# Designing a nanobody against a RusA family endodeoxyribonuclease

The target was a RusA family crossover junction endodeoxyribonuclease from Nocardiaceae.

Target sequence: MTRSGTTYTLDIPHERPPMTANDQRRATWPQVRVAKSRTASDVAWMARQAKLQPIPGPVRVTVTWWAPNARRRDPDCLGPWCKAALDALVSCGVLVDDSSRFVLSVTQEIRLDRENPRITITLEPEEGDHA

Starting nanobody, numbered sequentially along the chain: QVQLVESGGGLVQAGGSLRLSCAASGSIEYIGTMGWYRQAPGKERELVAAIFSRGYTYYADSVKGRFTISRDNAKNTVYLQMNSLKPEDTAVYYCNFFVPLLGTGSDIIYDYWGKGTPVTVSS

This is the structural model for those sequences.
Amino acid sequence: MTRSGTTYTLDIPHERPPMTANDQRRATWPQVRVAKSRTASDVAWMARQAKLQPIPGPVRVTVTWWAPNARRRDPDCLGPWCKAALDALVSCGVLVDDSSRFVLSVTQEIRLDRENPRITITLEPEEGDHA
Amino acid sequence: QVQLVESGGGLVQAGGSLRLSCAASGSIEYIGTMGWYRQAPGKERELVAAIFSRGYTYYADSVKGRFTISRDNAKNTVYLQMNSLKPEDTAVYYCNFFVPLLGTGSDIIYDYWGKGTPVTVSS
């Protein structure tokens, strides 16, 4: 197994997503726009602060919500967050675009961290020999 | 057209205090992270403090415990209370707003900077 590129991780200080998939189904359009704006600006700011360089090739993405409690949650609750985050990474130049050509997969995970709840984005560039 | 106007800088003796303000003009639906940066002569601009829309704050190690950032969303204004000032805090201080414009066809995050307000801390 051959690893390519450097893995990058951004820690976003979101104790919870501004809007889950379930929330979005009930939300008004202005509420959806505000939630997207919060995620987009915070992801872009953290990418700038981390001095994250443009990634010219395709990536695999893992988004992990380190939740503050063990409350039961749907595994796809992060959908709106992930979409807004990827759009922000394109807008600030870290990703070329968020099509399947450049974002090969998006894995969503929920884990527990009572002391430091947050959402992390891990970017794994995909290049090199897969044989 | 968004313009950021800083105020509150000046000359102060070591151990003194200053309060910086930065207000945004124009019509802004949502402001994300607001922050303060500083640049001393011959040095790179560095982050001093940032405050996220949900109130999370970030401080450079060199200012923790001495500086406090806050924001007033109704006035589109960010503040920096600077206490126990030291000569090494001497710099031009810049405010910075991240403003996402999300919508059909163009999802852009604008990065607005003020013109800077000089702060001089004498011994």

All structures and binding effects described here came from computer prediction, not from experiment.

## Around the target's Trp45

The first design changed Phe98→Leu in the binder's CDR3, and the modelled interface deteriorated sharply against the starting nanobody, which served as the reference. The phenylalanine had lain against Ala44, Trp45 and Arg48 on a target helix, whereas leucine reached only Trp45. A broad aromatic ring probably covered this patch in a way the smaller, branched side chain could not.

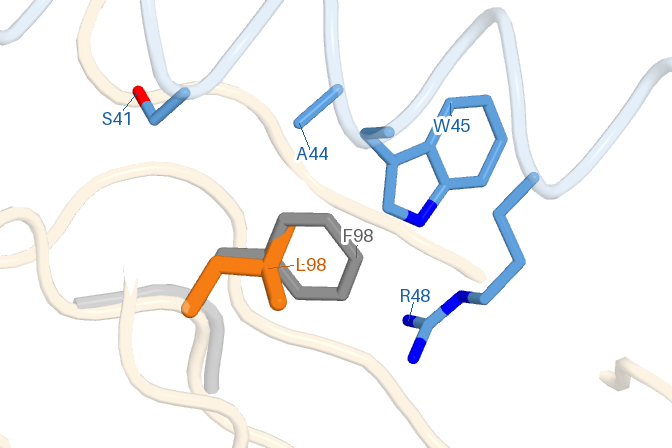
Phe98→Leu beside target Ala44, Trp45 and Arg48, with the old side chain in gray, the new one in orange and target residues in blue. The close-ups each come from a single predicted structure, whose polar contacts are dashed; the discussion ignores those that don't recur across predictions.

Thr33→Leu, in CDR1, was predicted to be tolerated, with no clear gain. Leucine kept the threonine's contact with target Trp45 and also reached Ser41, as did the binder's Phe98. The extra contacts brought no evident benefit, and the reference stayed unchanged.

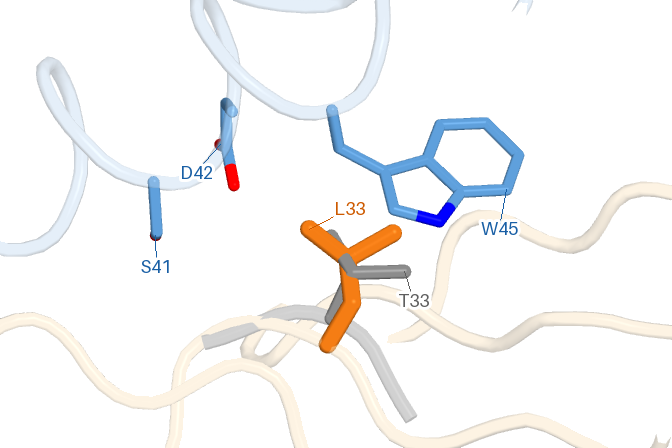
Thr33→Leu near target Ser41, Asp42 and Trp45.

With Phe98→Met, the design was far inferior by the score. Methionine retained the packing on target Ala44 and Trp45 but missed Arg48. Both aliphatic replacements had now lost that arginine, suggesting that it mattered to have a flat ring against its long side chain.

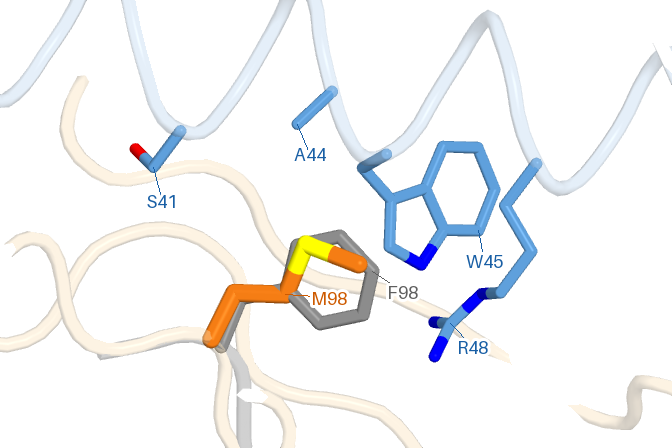
Phe98→Met with target Ala44, Trp45 and Arg48.

The CDR2 mutation Tyr58→His made the nanobody much less likely to bind, by the model. Tyrosine had only grazed target Gln49, and histidine made no lasting contact. So faint an interaction did not readily explain so large an effect.

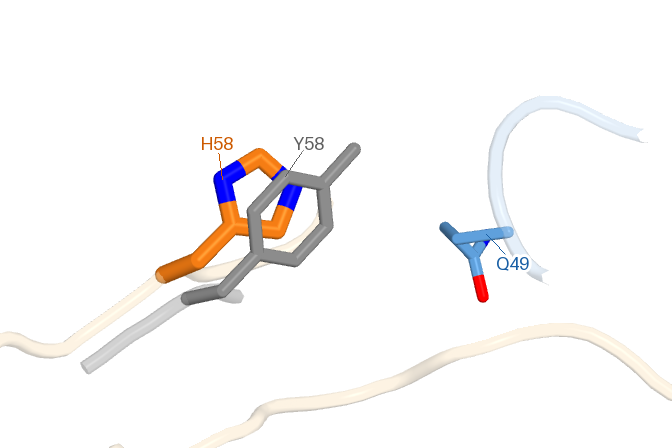
Tyr58→His next to target Gln49.

## Along the target helix, from Arg33 to Ala44

Ile108→Thr and Ile109→Tyr, made together in CDR3, were computed to be roughly neutral. Position 108 gave up a marginal contact with target Ser91. Where Ile109 had packed on target Ala40, tyrosine hydrogen-bonded to that residue's backbone and lay across Ala40, Ser41 and Ala44. Elsewhere, binder Tyr56 gained a hydrogen bond to the backbone of target Glu15, while binder Pro100 lost contact with target Ser37. Gains and losses may have cancelled, and neither mutation was kept.

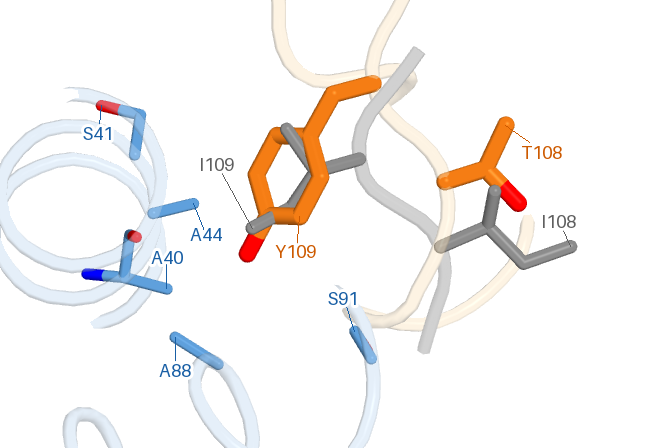
Ile108→Thr and Ile109→Tyr near target Ala40, Ser41, Ala44 and Ser91.

Tyr30→Gln in CDR1 was predicted to be severely damaging. The tyrosine had rested on target Ser37 and Arg38, but glutamine merely brushed Val34. The neutral, flexible amide apparently offered nothing to replace the ring's hold on Arg38.

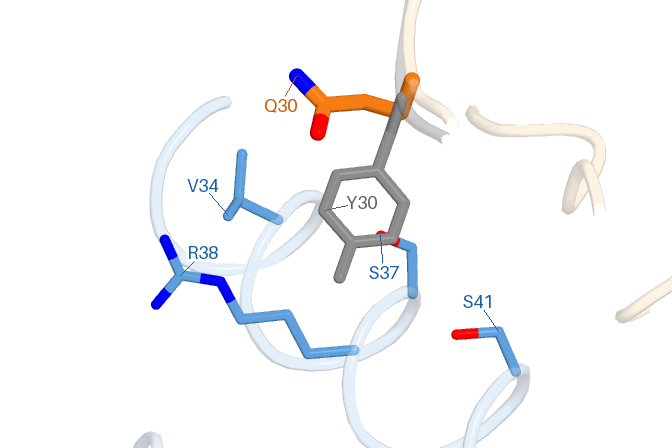
Tyr30→Gln beside target Val34, Ser37 and Arg38.

Placing Gly103→Arg in CDR3 left the modelled interface about as good as before. Glycine had been at the very edge of contact with target Arg33, and the new arginine found no stable partner. Its side chain probably stayed clear of the target, and the reference remained the starting sequence.

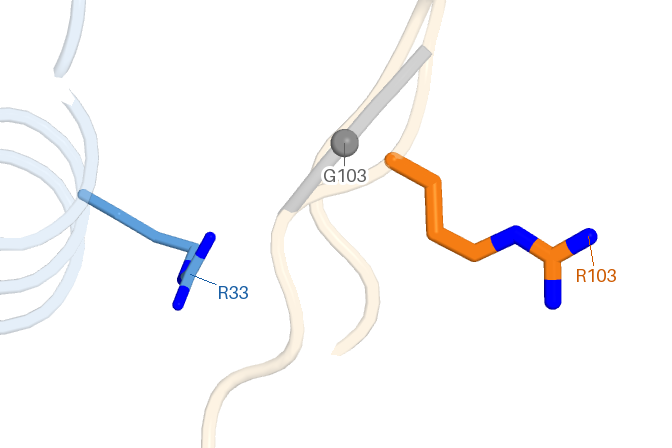
Gly103→Arg near target Arg33.

## CDR1 and CDR2 at the binding face

The next design combined Thr33→Phe with Tyr56→Leu and was computed to be highly unfavorable. In the reference, Thr33 touched target Trp45, and Tyr56 in CDR2 packed on Pro13 in a target loop. The variant could not be placed on the target with confidence. Crowding beside Trp45 and loss of the ring on Pro13 were both plausible causes, but the paired mutations could not be judged separately.

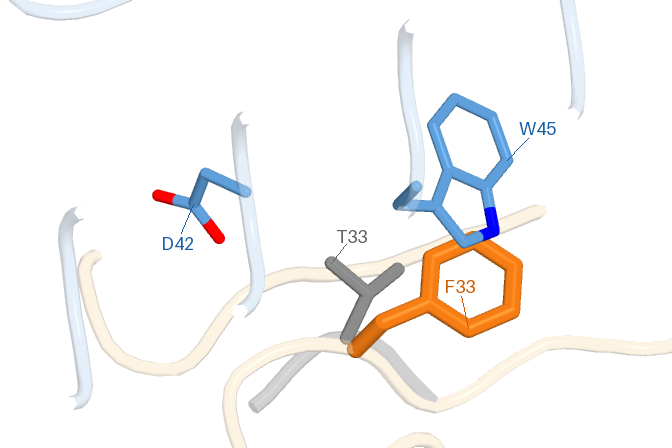
Thr33→Phe near target Asp42 and Trp45, with the variant laid onto the reference pose.

After Ser53→Val in CDR2, binding was far less likely, by the model. The serine had only lightly touched target Arg38, yet the valine design had no reliable binding orientation. A small polar residue may have been needed beside the arginine, or the branched valine may have disturbed the loop; the contacts alone did not settle it.

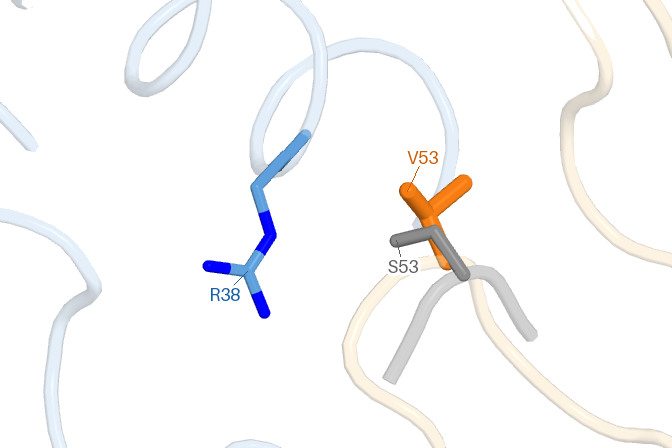
Ser53→Val beside target Arg38.

Glu29→Val, in CDR1, proved inferior by the score. Glutamate had formed a salt bridge with target Arg33, and valine, being short and uncharged, made no steady contact. The neighboring binder residue Tyr30 also slipped off target Arg38. The charge pair had probably helped hold this end of the loop against the helix.

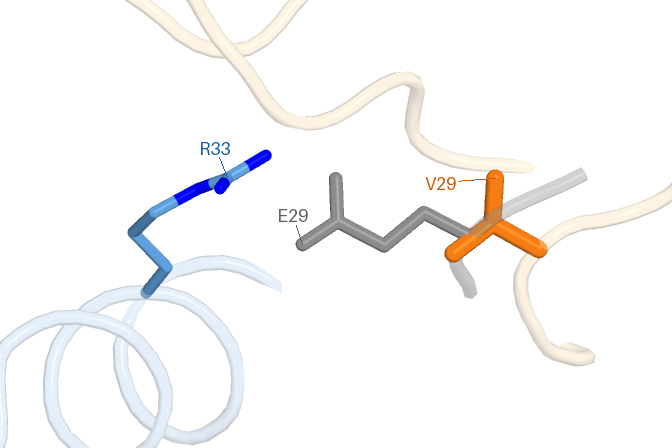
Glu29→Val with target Arg33.

The modelled interface also deteriorated when Glu29→Asp was paired with Tyr30→Pro. Neither new residue engaged the target, so the salt bridge to Arg33 and the packing on Ser37 and Arg38 were lost. Binder Ile31 moved onto the latter two residues, but Pro100 left target Ser37 and Ile109 left target Ala40. Aspartate's shorter reach or proline's rigid backbone could have been responsible.

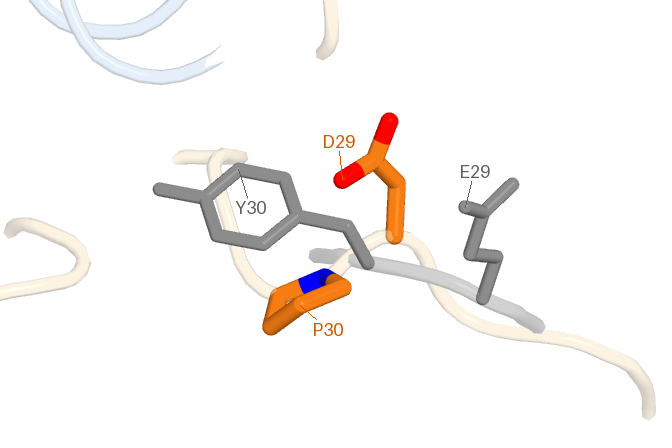
Glu29→Asp and Tyr30→Pro, with the old binder laid onto the new pose and no target residue near enough to be drawn.

## CDR3 and its neighbors across the helical face

Leu101→Asp in CDR3 was predicted to be advantageous, and this design became the reference. Neither side chain made steady contact with the target, and binder Tyr30 actually lost its packing on target Ser37, so the contacts did not explain the gain. Possibly an acid suited the positive surroundings of target Arg33, Lys36 and Arg38 better than an unused hydrophobic group did.

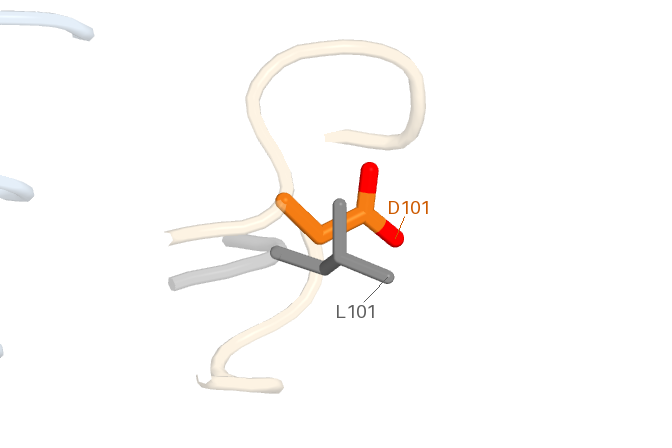
Leu101→Asp, with no target residue close enough to be drawn.

On that background, Thr33→Val improved the modelled interface and was carried forward as well. Both residues packed on target Trp45. Valine has nearly the shape of threonine, with a methyl in place of the hydroxyl, and so probably made a better partner for the indole ring. Since the larger leucine had brought no gain, compactness seemed to matter along with hydrophobicity.

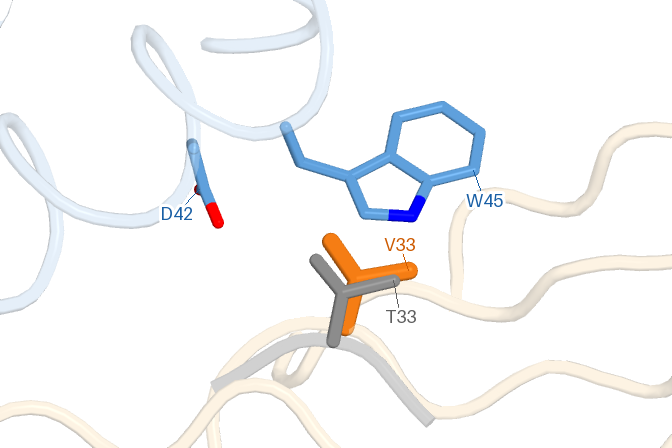
Thr33→Val beside target Asp42 and Trp45.

A design carrying Phe98→Trp and Leu102→Ile, both in CDR3, was about level with the reference by the score. Tryptophan preserved the packing on target Ala44, Trp45 and Arg48, consistent with a preference for an aromatic ring there. Position 102 exchanged a backbone hydrogen bond to target Arg33 for packing on Arg33, Val34 and Ser37. The pair was not retained.

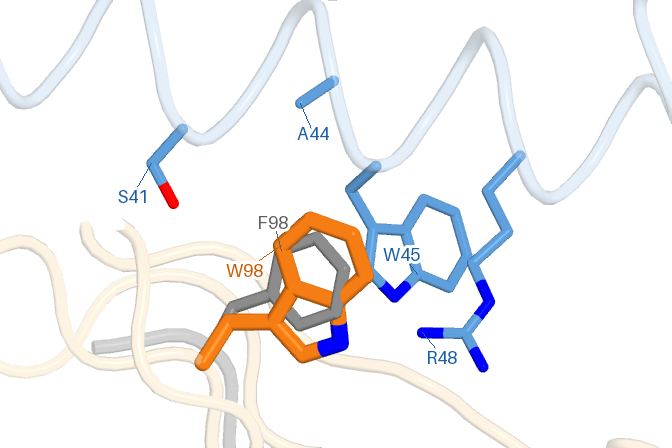
Phe98→Trp against target Ala44, Trp45 and Arg48.

Tyr30→Asp in CDR1 together with Pro100→Leu in CDR3 was computed to be favorable, giving a new reference. Where tyrosine had packed on target Arg38, aspartate formed a salt bridge and a backbone hydrogen bond with it, offering a charge that glutamine and proline had lacked. Proline 100 had sat on target Ser37 and Ser41; leucine reached Ala40, Ala88 and Ser91 and made a backbone hydrogen bond with Ser41. Binder Ile31 also settled onto target Val34, Ser37 and Arg38.

These gains came with losses, including the hydrogen bond from binder Leu102 to target Arg33 and a salt bridge from binder Asp107 to target Lys36. Charge pairing and hydrophobic filling both made chemical sense, but neither mutation was tested alone.

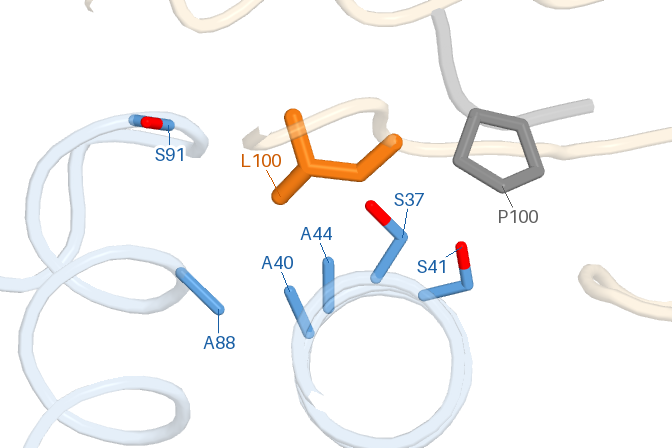
Pro100→Leu among target Ser37, Ala40, Ser41, Ala88 and Ser91.

## The aromatic contacts around Trp45

Phe98→Leu was tried again in this reference and was predicted to be damaging, though less severely than before. Leucine once more kept target Trp45 while losing Ala44 and Arg48. CDR1 shifted too, with binder Asp30 leaving target Arg38 for a salt bridge with Arg33. The interactions gained since the start evidently did not make the ring dispensable, and phenylalanine stayed.

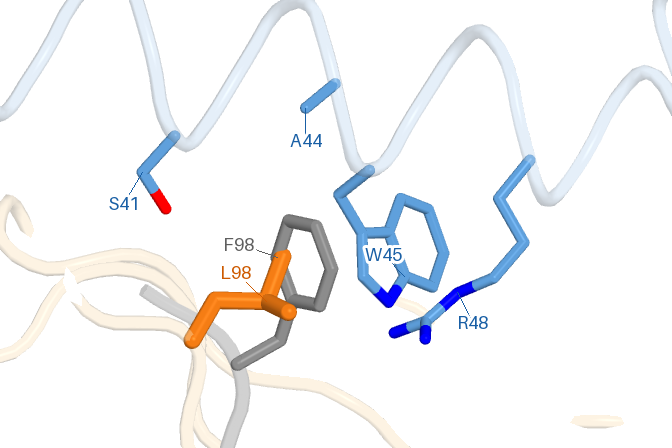
Phe98→Leu in the updated reference, beside target Ala44, Trp45 and Arg48.

Phe52→Leu in CDR2 left the design about as likely to bind, by the model, and was not adopted. Leucine packed on the same target residues as phenylalanine: Pro13, Asp42, Trp45 and Met46. Nearby, binder Ser53 traded its hydrogen bond with target Arg38 for one to that residue's backbone. Unlike position 98, this site seemed to need hydrophobic bulk without requiring a ring.

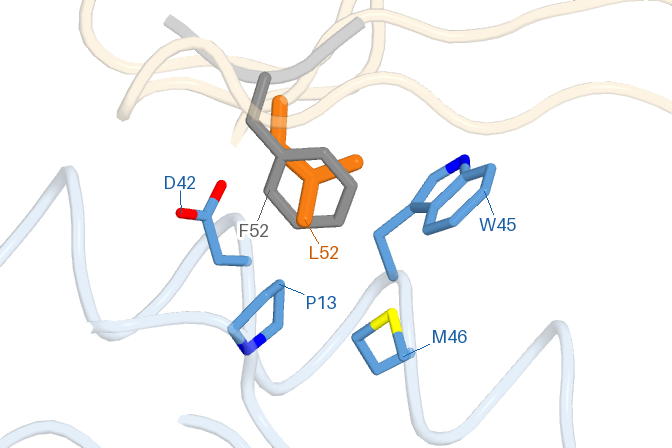
Phe52→Leu among target Pro13, Asp42, Trp45 and Met46.

## What this target wants from a binder

The best design carried Tyr30→Asp, Thr33→Val, Pro100→Leu and Leu101→Asp. It was far superior to the starting nanobody by the score, and its interface was predicted with confidence.

Final sequence: QVQLVESGGGLVQAGGSLRLSCAASGSIEDIGVMGWYRQAPGKERELVAAIFSRGYTYYADSVKGRFTISRDNAKNTVYLQMNSLKPEDTAVYYCNFFVLDLGTGSDIIYDYWGKGTPVTVSS

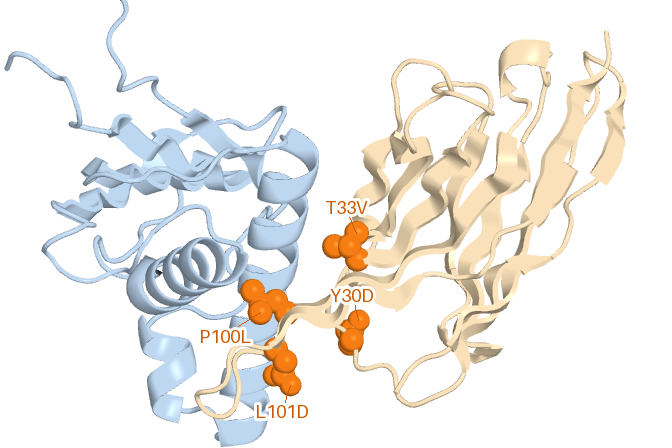
The whole final complex, with the target in pale blue, the binder in pale orange and the side chains that differ from the start as orange spheres.

The predictions favored a hydrophobic cluster around target Trp45, supplied by binder Val33, Leu47, Ala50, Phe52, Tyr58 and Phe98. Position 98 did best with an aromatic ring spanning target Ala44, Trp45 and Arg48, and position 33 with a compact nonpolar side chain. Position 52 accepted either phenylalanine or leucine. In the final model, binder Leu100 extended the packing toward target Ala40, Ala88 and Ser91, and Tyr56 covered target Pro13.

Around this cluster, the predictions favored acids facing the target's arginines. Binder Asp30 paired with target Arg38 and Asp111 with Arg48. Asp101, which had no steady contact when introduced, ended up forming a salt bridge with target Arg33 and a hydrogen bond with Ser37.

The changes to avoid, by the model, were leucine or methionine at binder position 98, glutamine at 30, valine at 29 or 53, and histidine at 58, along with the pairs Thr33→Phe with Tyr56→Leu and Glu29→Asp with Tyr30→Pro. Extra contacts did not guarantee a predicted gain, and residues that scarcely touched the target were not always safe to replace.